The target, an archaeal ferritin family protein: MANLKELLEMALRAEIDSNRIYNEFSEKVKNALLKEKLRFLANEEAKHKVLIENIIKMKFPGEEINIPESTQVPLPEIKIEEKDPISKLLLQAMNVEKETSKFYSQIAEKLDYETGSLMRYLSSVEMSHYYFLEAEKEIAMRFEDYDQYFEMMHVGP

The starting design, a 70-residue minibinder: NFIIEIIRRRMSYVRRQMRDGDPSPREMRALRRMLSALEAFLRFAARESGDGFDDDDADFDRDARDRARQ

Structure prediction before any mutation:
Amino acid sequence: MANLKELLEMALRAEIDSNRIYNEFSEKVKNALLKEKLRFLANEEAKHKVLIENIIKMKFPGEEINIPESTQVPLPEIKIEEKDPISKLLLQAMNVEKETSKFYSQIAEKLDYETGSLMRYLSSVEMSHYYFLEAEKEIAMRFEDYDQYFEMMHVGP
Amino acid sequence: NFIIEIIRRRMSYVRRQMRDGDPSPREMRALRRMLSALEAFLRFAARESGDGFDDDDADFDRDARDRARQ
Repeated sequence: MANLKELLEMALRAEIDSNRIYNEFSEKVKNALLKEKLRFLANEEAKHKVLIENIIKMKFPGEEINIPESTQVPLPEIKIEEKDPISKLLLQAMNVEKETSKFYSQIAEKLDYETGSLMRYLSSVEMSHYYFLEAEKEIAMRFEDYDQYFEMMHVGP
Repeated sequence: NFIIEIIRRRMSYVRRQMRDGDPSPREMRALRRMLSALEAFLRFAARESGDGFDDDDADFDRDARDRARQ
């Protein structure tokens, strides 16, 4: 089992990866409003990284921070493919947000109450992101349904 | 200090979302948990520092002005 410092270093990797993924999503999305919202989420993950760095500094002063590879983090992998509908990408992001929330809650249980409250805060933020992505996924699915309906009208008799 | 300033700005954002964001019941629960966690951190930080961390009036005034503009 990873020790507390290693768990927090895994959380740093999760935030770095999430920042990258949301930026990649934003570049794929053509809808200007969704693109802006995804960039907002990317910025949020960057701020989470800073907060977790401060938690590590509070708990392990003077120690070097060693950020593991993504394969060592117990969170789902997101795969972006050119042909994937936006709703599929949003569903993958939802799954990551929910699992990250659980992971951060588990880390919080291993911290003292003060620093643990910061991880509980981050756990709640990830759930807020989950609900946001769920709403956006519903919107994306409605556009995808419209395209499917339009194609049926043009198939002919 | 730097982390306390981050936390105070985040609390202001969360309060605006609760007030103006029209959150679903699940979203509201998440927002309330965020506030509870941030308040818990600030209570411990205030005990350790013992100085002018009590800045509720400034943050509250800003939130009230934001509501008036909405």

The site was a helical surface around the target's Tyr121. From binder helix 1, Arg10 hydrogen-bonded to that tyrosine and formed a salt bridge with Glu44, while Ile3, Ile7 and Tyr13 rested on the target's Leu51, Leu118 and Phe40, respectively. Binder helix 2 ran from the target's Tyr131 and Glu134 to its Tyr113 and Glu114, placing Met34, Ala37 and Leu38 against Tyr121 on the way. All structures and effects described here were computed rather than measured, so real binding may differ.

Round 1 changed the binder's Arg10 to Asn, Leu38 to Trp and Phe41 to His, which was predicted to reduce binding sharply. No reliable bound structure emerged, leaving only the old contacts to reason from. Arg10 and Leu38 had both leaned on the target's Tyr121, and Phe41 on its Glu114 and Leu118. Asparagine cannot form a salt bridge, tryptophan needs more room and histidine is more polar, so any of them could have been responsible. The starting design remained the incumbent, meaning the best so far and the basis for the next round.

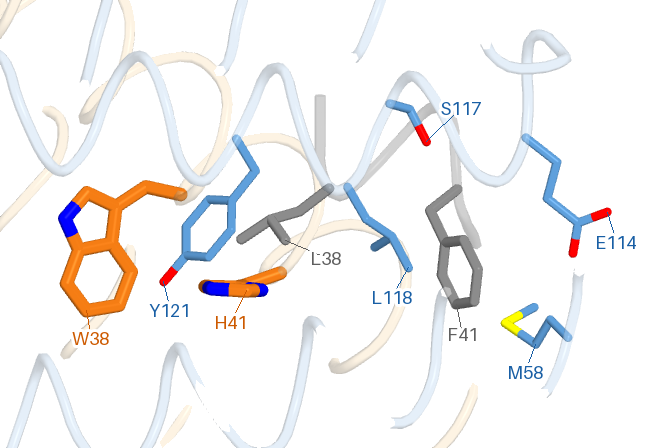
Phe41 to His and Leu38 to Trp on the earlier pose near the target's Glu114, Leu118 and Tyr121, with old side chains gray, new ones orange and target residues blue. Only one of the repeated predictions is pictured each time, with dashes for its possible hydrogen bonds; the text follows the consensus of the predictions, so the two can differ.

In round 2, with Arg26 to Lys and Ala37 to Val, modelled binding worsened greatly, and the variant could not be placed with confidence. Arg26 had paired with the target's Glu134, and Ala37 had sat against its Arg120 and Tyr121. A shorter cation might have missed its partner, or a branched valine might have crowded the centre of the site.

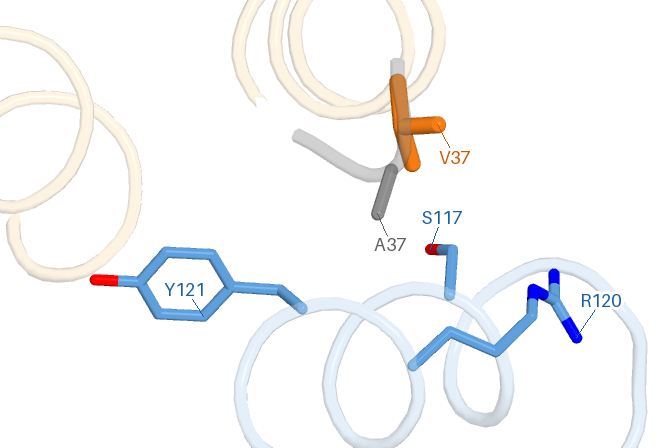
Ala37 to Val on the earlier pose, beside the target's Ser117, Arg120 and Tyr121.

When round 3 changed Glu27 to Gln, predicted affinity climbed. The glutamate had only grazed the target's Tyr131 and Phe132. Glutamine packed against Ser128 and Tyr131 and hydrogen-bonded to both the side chain and backbone of that serine. An amide can donate hydrogen bonds where a carboxylate can only accept, which probably explains the gain. This variant became the incumbent.

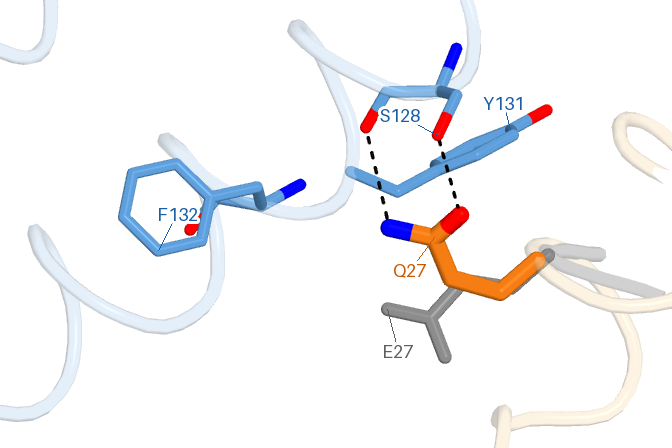
Glu27 to Gln with the target's Ser128, Tyr131 and Phe132.

The round 4 variant, carrying Arg26 to Glu, Phe41 to Arg and Asp57 to Gln, was expected to bind far worse. It gave no trustworthy pose, but charge is a plausible cause: Glu26 would have faced the target's acidic Glu134, and Arg41 its hydrophobic Leu118. The binder's Asp57 lay in a loop without lasting target contact.

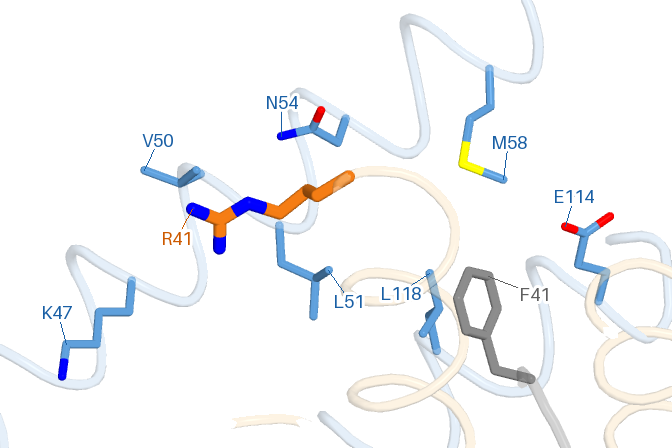
Phe41 to Arg on the earlier pose, among the target's Leu51, Met58, Glu114 and Leu118.

Round 5 combined Ile3 to Tyr, Ala30 to Ile and Phe60 to Tyr, and cut predicted binding heavily. Tyr3 lay against the target's Asn54 instead of Leu51, and Tyr60, in a loop, made no steady contact. Ile30 extended beyond the target's Ser128 to Ser124, Met127 and Tyr131, but the binder's Gln27 lost its hydrogen bonds and packing with Ser128. That loss may have outweighed the extra surface covered, though no single mutation could be blamed.

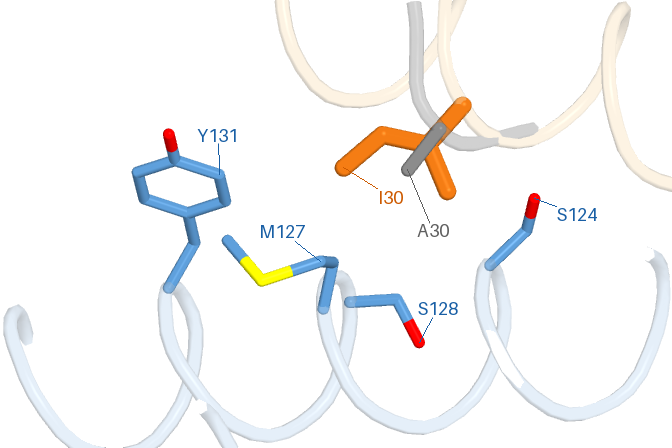
Ala30 to Ile with the target's Ser124, Met127, Ser128 and Tyr131.

With Gln17 to Arg and Ala30 to Leu in round 6, computed binding improved. Arg17 only brushed the target's Ser128, from a position that previously had no steady contact. Leu30 reached the same residues as isoleucine had, but this time Gln27 kept its hydrogen bonds. The binder's Gln27 and Ala37 stopped packing against Tyr131 and Arg120, respectively, and its Glu48 no longer sat near the like-charged Glu114. Leucine branches farther from the backbone than isoleucine and may have fitted more easily, although neither was tested alone. Both mutations were carried forward.

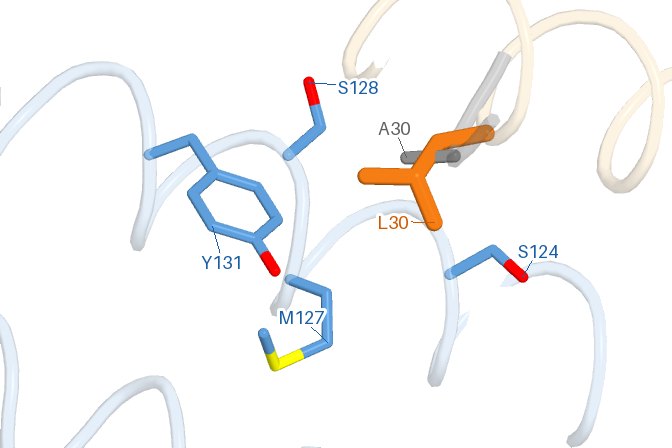
Ala30 to Leu with the target's Ser124, Met127, Ser128 and Tyr131.

When round 7 introduced Ile3 to Tyr, Ile7 to Asp and Gln27 to Arg, predicted affinity fell steeply, with no convincing complex. In the incumbent, Ile3 touched the target's Leu51, Asn54 and Met58, and Ile7 its Leu118. Aspartate would have put a charge on this largely greasy patch, and arginine was probably too long to reproduce the bonds from Gln27 to Ser128.

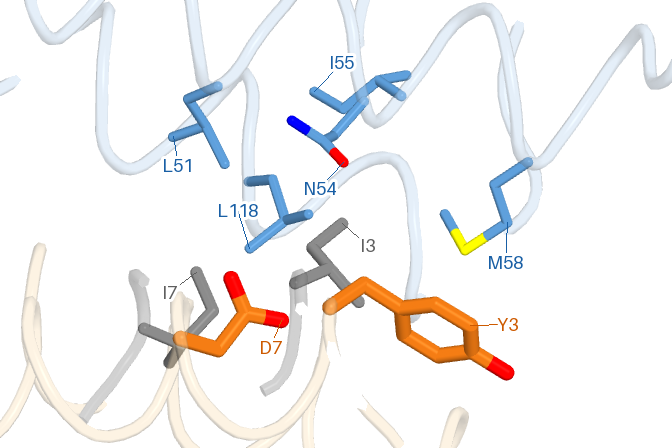
Ile3 to Tyr and Ile7 to Asp on the earlier pose, near the target's Leu51, Asn54, Met58 and Leu118.

Round 8's variant, with Phe2 to Met, Ala37 to Lys and Leu38 to Phe, was predicted to bind much worse, and its placement was uncertain. Phe2 had rested on the target's Asn54, Ala37 on Ser117 and Tyr121, and Leu38 on Tyr121. Enlarging adjacent side chains over that tyrosine may have held the helices apart.

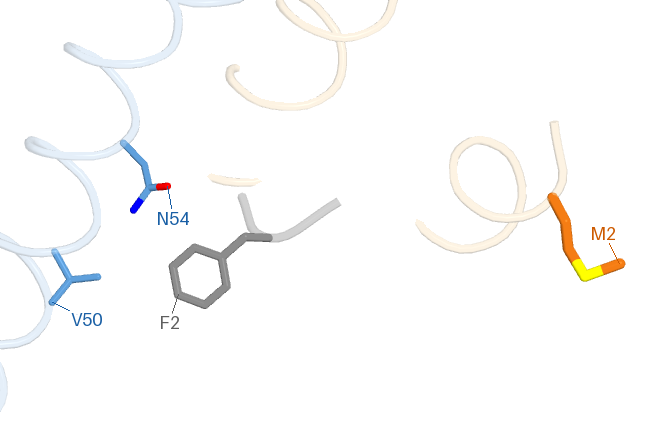
Phe2 to Met on the earlier pose, beside the target's Val50 and Asn54.

In round 9, Ile3 to Leu did not appreciably alter modelled binding, and the incumbent stayed. Leucine kept contact with the target's Met58 but gave up Leu51 and Asn54, suggesting that those contacts from position 3 contributed little.

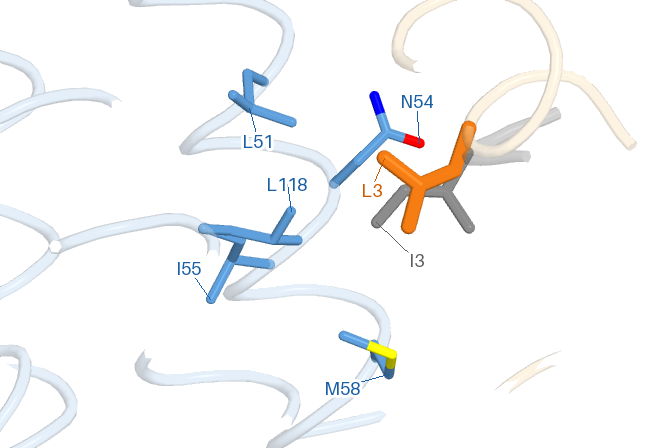
Ile3 to Leu with the target's Leu51, Asn54 and Met58.

With Arg26 to Lys alone in round 10, predicted binding held. Lysine still lay against the target's Tyr131 but lacked the salt bridge to Glu134, which therefore seemed dispensable. The mutation was not kept, but it pointed to Ala37 to Val as the likelier problem in round 2, albeit on an earlier design.

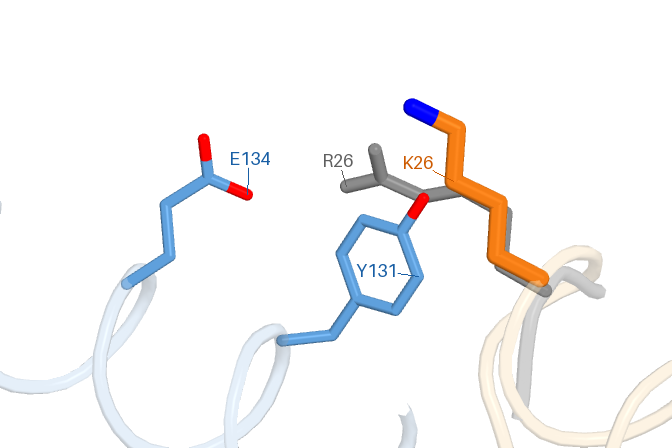
Arg26 to Lys with the target's Tyr131 and Glu134.

When round 11 changed Phe44 to Met, computed affinity was preserved and the incumbent stood. Both side chains packed against the target's Glu114, so an aromatic ring was apparently unnecessary there.

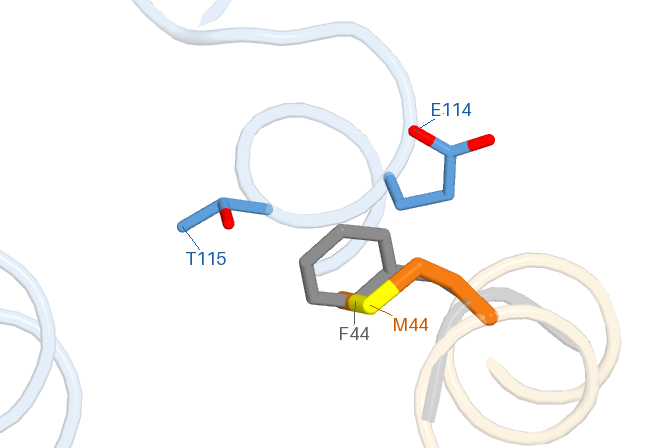
Phe44 to Met with the target's Glu114 and Thr115.

The round 12 variant, Arg26 to Lys with Leu38 to His, was expected to bind far worse and yielded no dependable pose. Because the lysine alone had been tolerated in this same incumbent, the histidine was the likely cause. Leu38 had packed against the target's Tyr121, and a polar ring was presumably a poor substitute for its hydrocarbon surface.

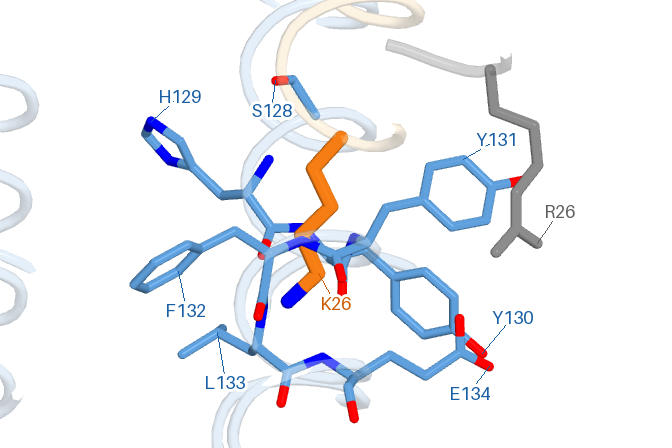
Arg26 to Lys on the earlier pose, near the target's Ser128, Tyr131 and Glu134.

Round 13 brought Arg26 to Glu, Leu30 to Val and Phe41 to Leu, which greatly reduced predicted binding and left the binding mode unresolved. Glu26 risked repulsion from the target's Glu134. The smaller Val30 and Leu41 may also have left gaps, the former around the target's Met127 and Tyr131, the latter over Met58 and Leu118, where Phe41 sat in the incumbent.

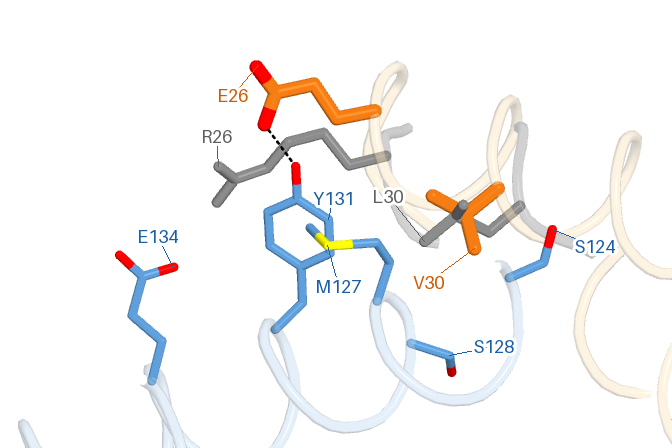
Leu30 to Val and Arg26 to Glu with the target's Met127, Ser128, Tyr131 and Glu134.

With Ile7 to Leu, Ala40 to Ser and Phe41 to Met in round 14, modelled binding worsened severely. Packing dwindled to glancing contact between position 7 and the target's Leu118, and between position 40 and its Tyr113, while Met41 still reached Met58 and Leu118. Elsewhere, the binder's Phe2 moved from Asn54 to Val50, its Ile6 picked up Leu51, and its Phe44 gained Met58 as Ile3 lost it. Together, these conservative mutations seem to have loosened the fit in a way the new contacts did not repay.

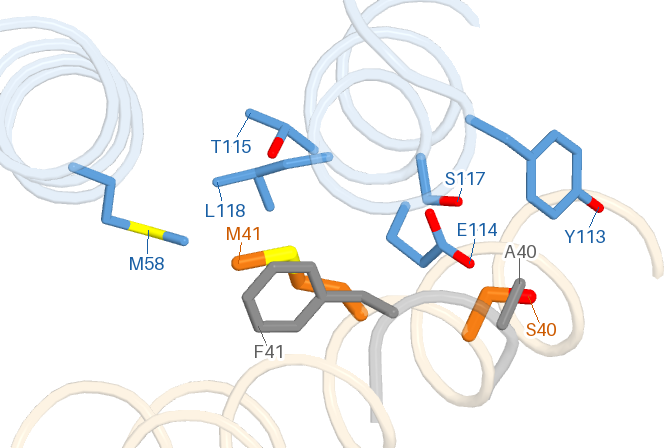
Phe41 to Met and Ala40 to Ser with the target's Met58, Tyr113, Ser117 and Leu118.

When round 15 paired Phe2 to Lys with Phe44 to Met, predicted affinity stayed level. Lys2 only skimmed the target's Asn54, where phenylalanine had packed, Met44 retained Glu114, and a backbone hydrogen bond appeared between the binder's Ala37 and the target's Ser117. Neither ring looked essential, and neither mutation was kept.

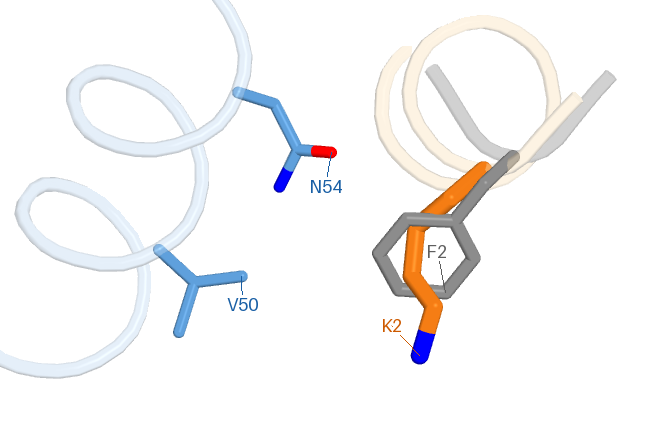
Phe2 to Lys with the target's Val50 and Asn54.

Round 16's variant, with Ile3 to Leu, Ala37 to Asn and Ala40 to Ile, was predicted to bind better. Asn37 kept alanine's packing against the target's Ser117 and Tyr121, added a backbone hydrogen bond with Ser117, and both touched and hydrogen-bonded to Arg120. Ile40 spread from the target's Tyr113 onto Glu114 and Ser117, and the binder's Phe41 gained Thr115. Leu3 made only faint contacts and had been neutral alone, so the benefit probably came from position 37, position 40 or both. Asparagine's neutral amide may suit a spot bordered by serine and arginine better than valine or a positive lysine would. All three mutations entered the incumbent.

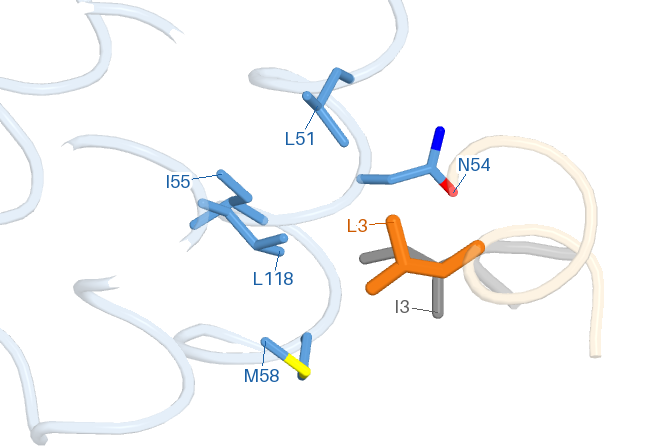
Ile3 to Leu beside the target's Leu51, Asn54 and Met58.

In round 17, Phe2 to Lys, Arg26 to Lys and Ala45 to Val left computed binding essentially unaltered. Position 2 lost its light contact with the target's Val50 and Asn54, Lys26 kept Tyr131 but not Glu134, and Val45 just reached Met58. The binder's Arg47 gained a salt bridge to Glu114, and its Phe41 a backbone hydrogen bond with Ser117. These changes may have cancelled or simply been minor, and the incumbent remained.

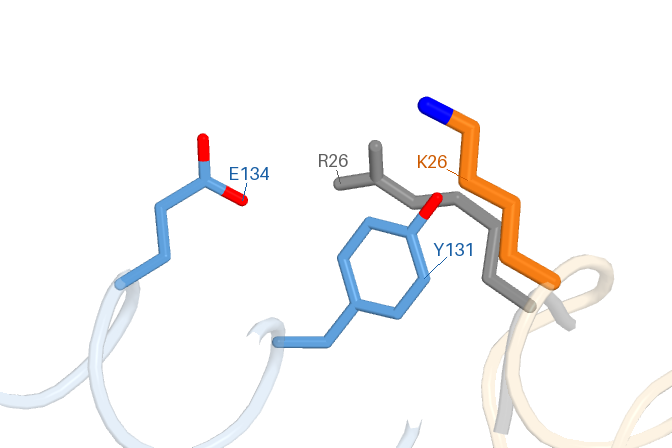
Arg26 to Lys beside the target's Tyr131 and Glu134.

With Asp59 to Glu in round 18, predicted binding held. Neither residue engaged the target steadily from this binder loop, and the mutation was not adopted.

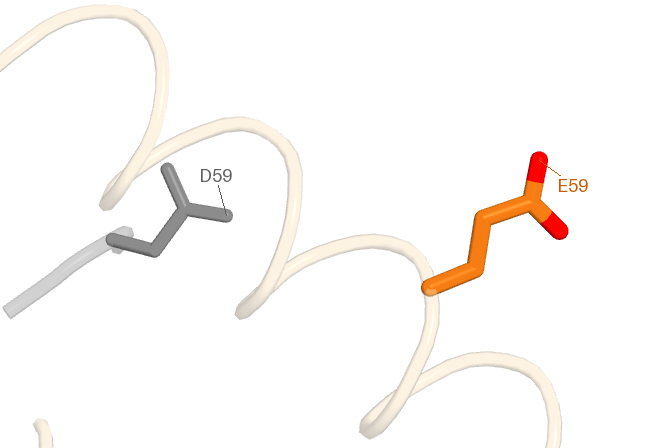
Asp59 to Glu, with the old binder laid onto the new pose and no target residue near enough to draw.

The best design was the one from round 16, carrying Ile3 to Leu, Gln17 to Arg, Glu27 to Gln, Ala30 to Leu, Ala37 to Asn and Ala40 to Ile. It was predicted to bind far better than the start, with a confidently modelled interface.

Its sequence: NFLIEIIRRRMSYVRRRMRDGDPSPRQMRLLRRMLSNLEIFLRFAARESGDGFDDDDADFDRDARDRARQ

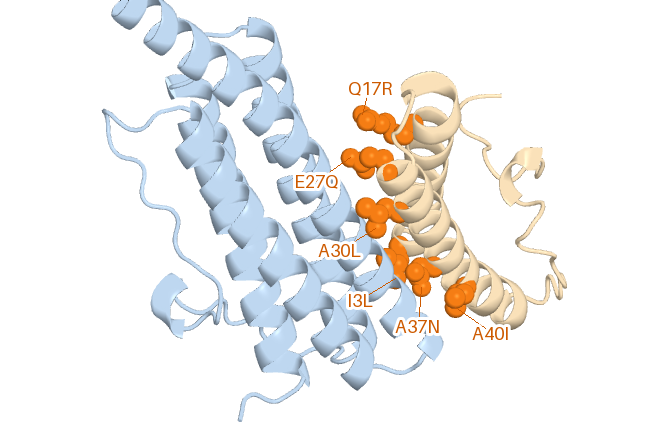
The whole final complex, with the target pale blue, the binder pale orange and side chains that differ from the start as orange spheres.

Against this target, the predictions favored a hydrophobic centre, with the binder's Met34 and Leu38 on Tyr121 and its Ile7 and Phe41 on Leu118, extended by aliphatic side chains such as Leu30 and Ile40. Around that centre they favored matched polar groups on the binder: Gln27 for Ser128, Asn37 for Ser117 and Arg120, and the retained Arg10 for Glu44 and Tyr121. The evidence was cleanest for Gln27 and Leu38, since the others changed only in combination or, like Met34, not at all.

Binder positions 2, 3, 26 and 44 tolerated lysine, leucine, lysine and methionine, respectively. The predictions disfavored combinations that put charged or polar residues at 7, 38 or 41, large rings at 38, tyrosine at 3, valine or lysine at 37, or an acid at 26 opposite the target's Glu134, as well as those that cost Gln27 its hydrogen bonds.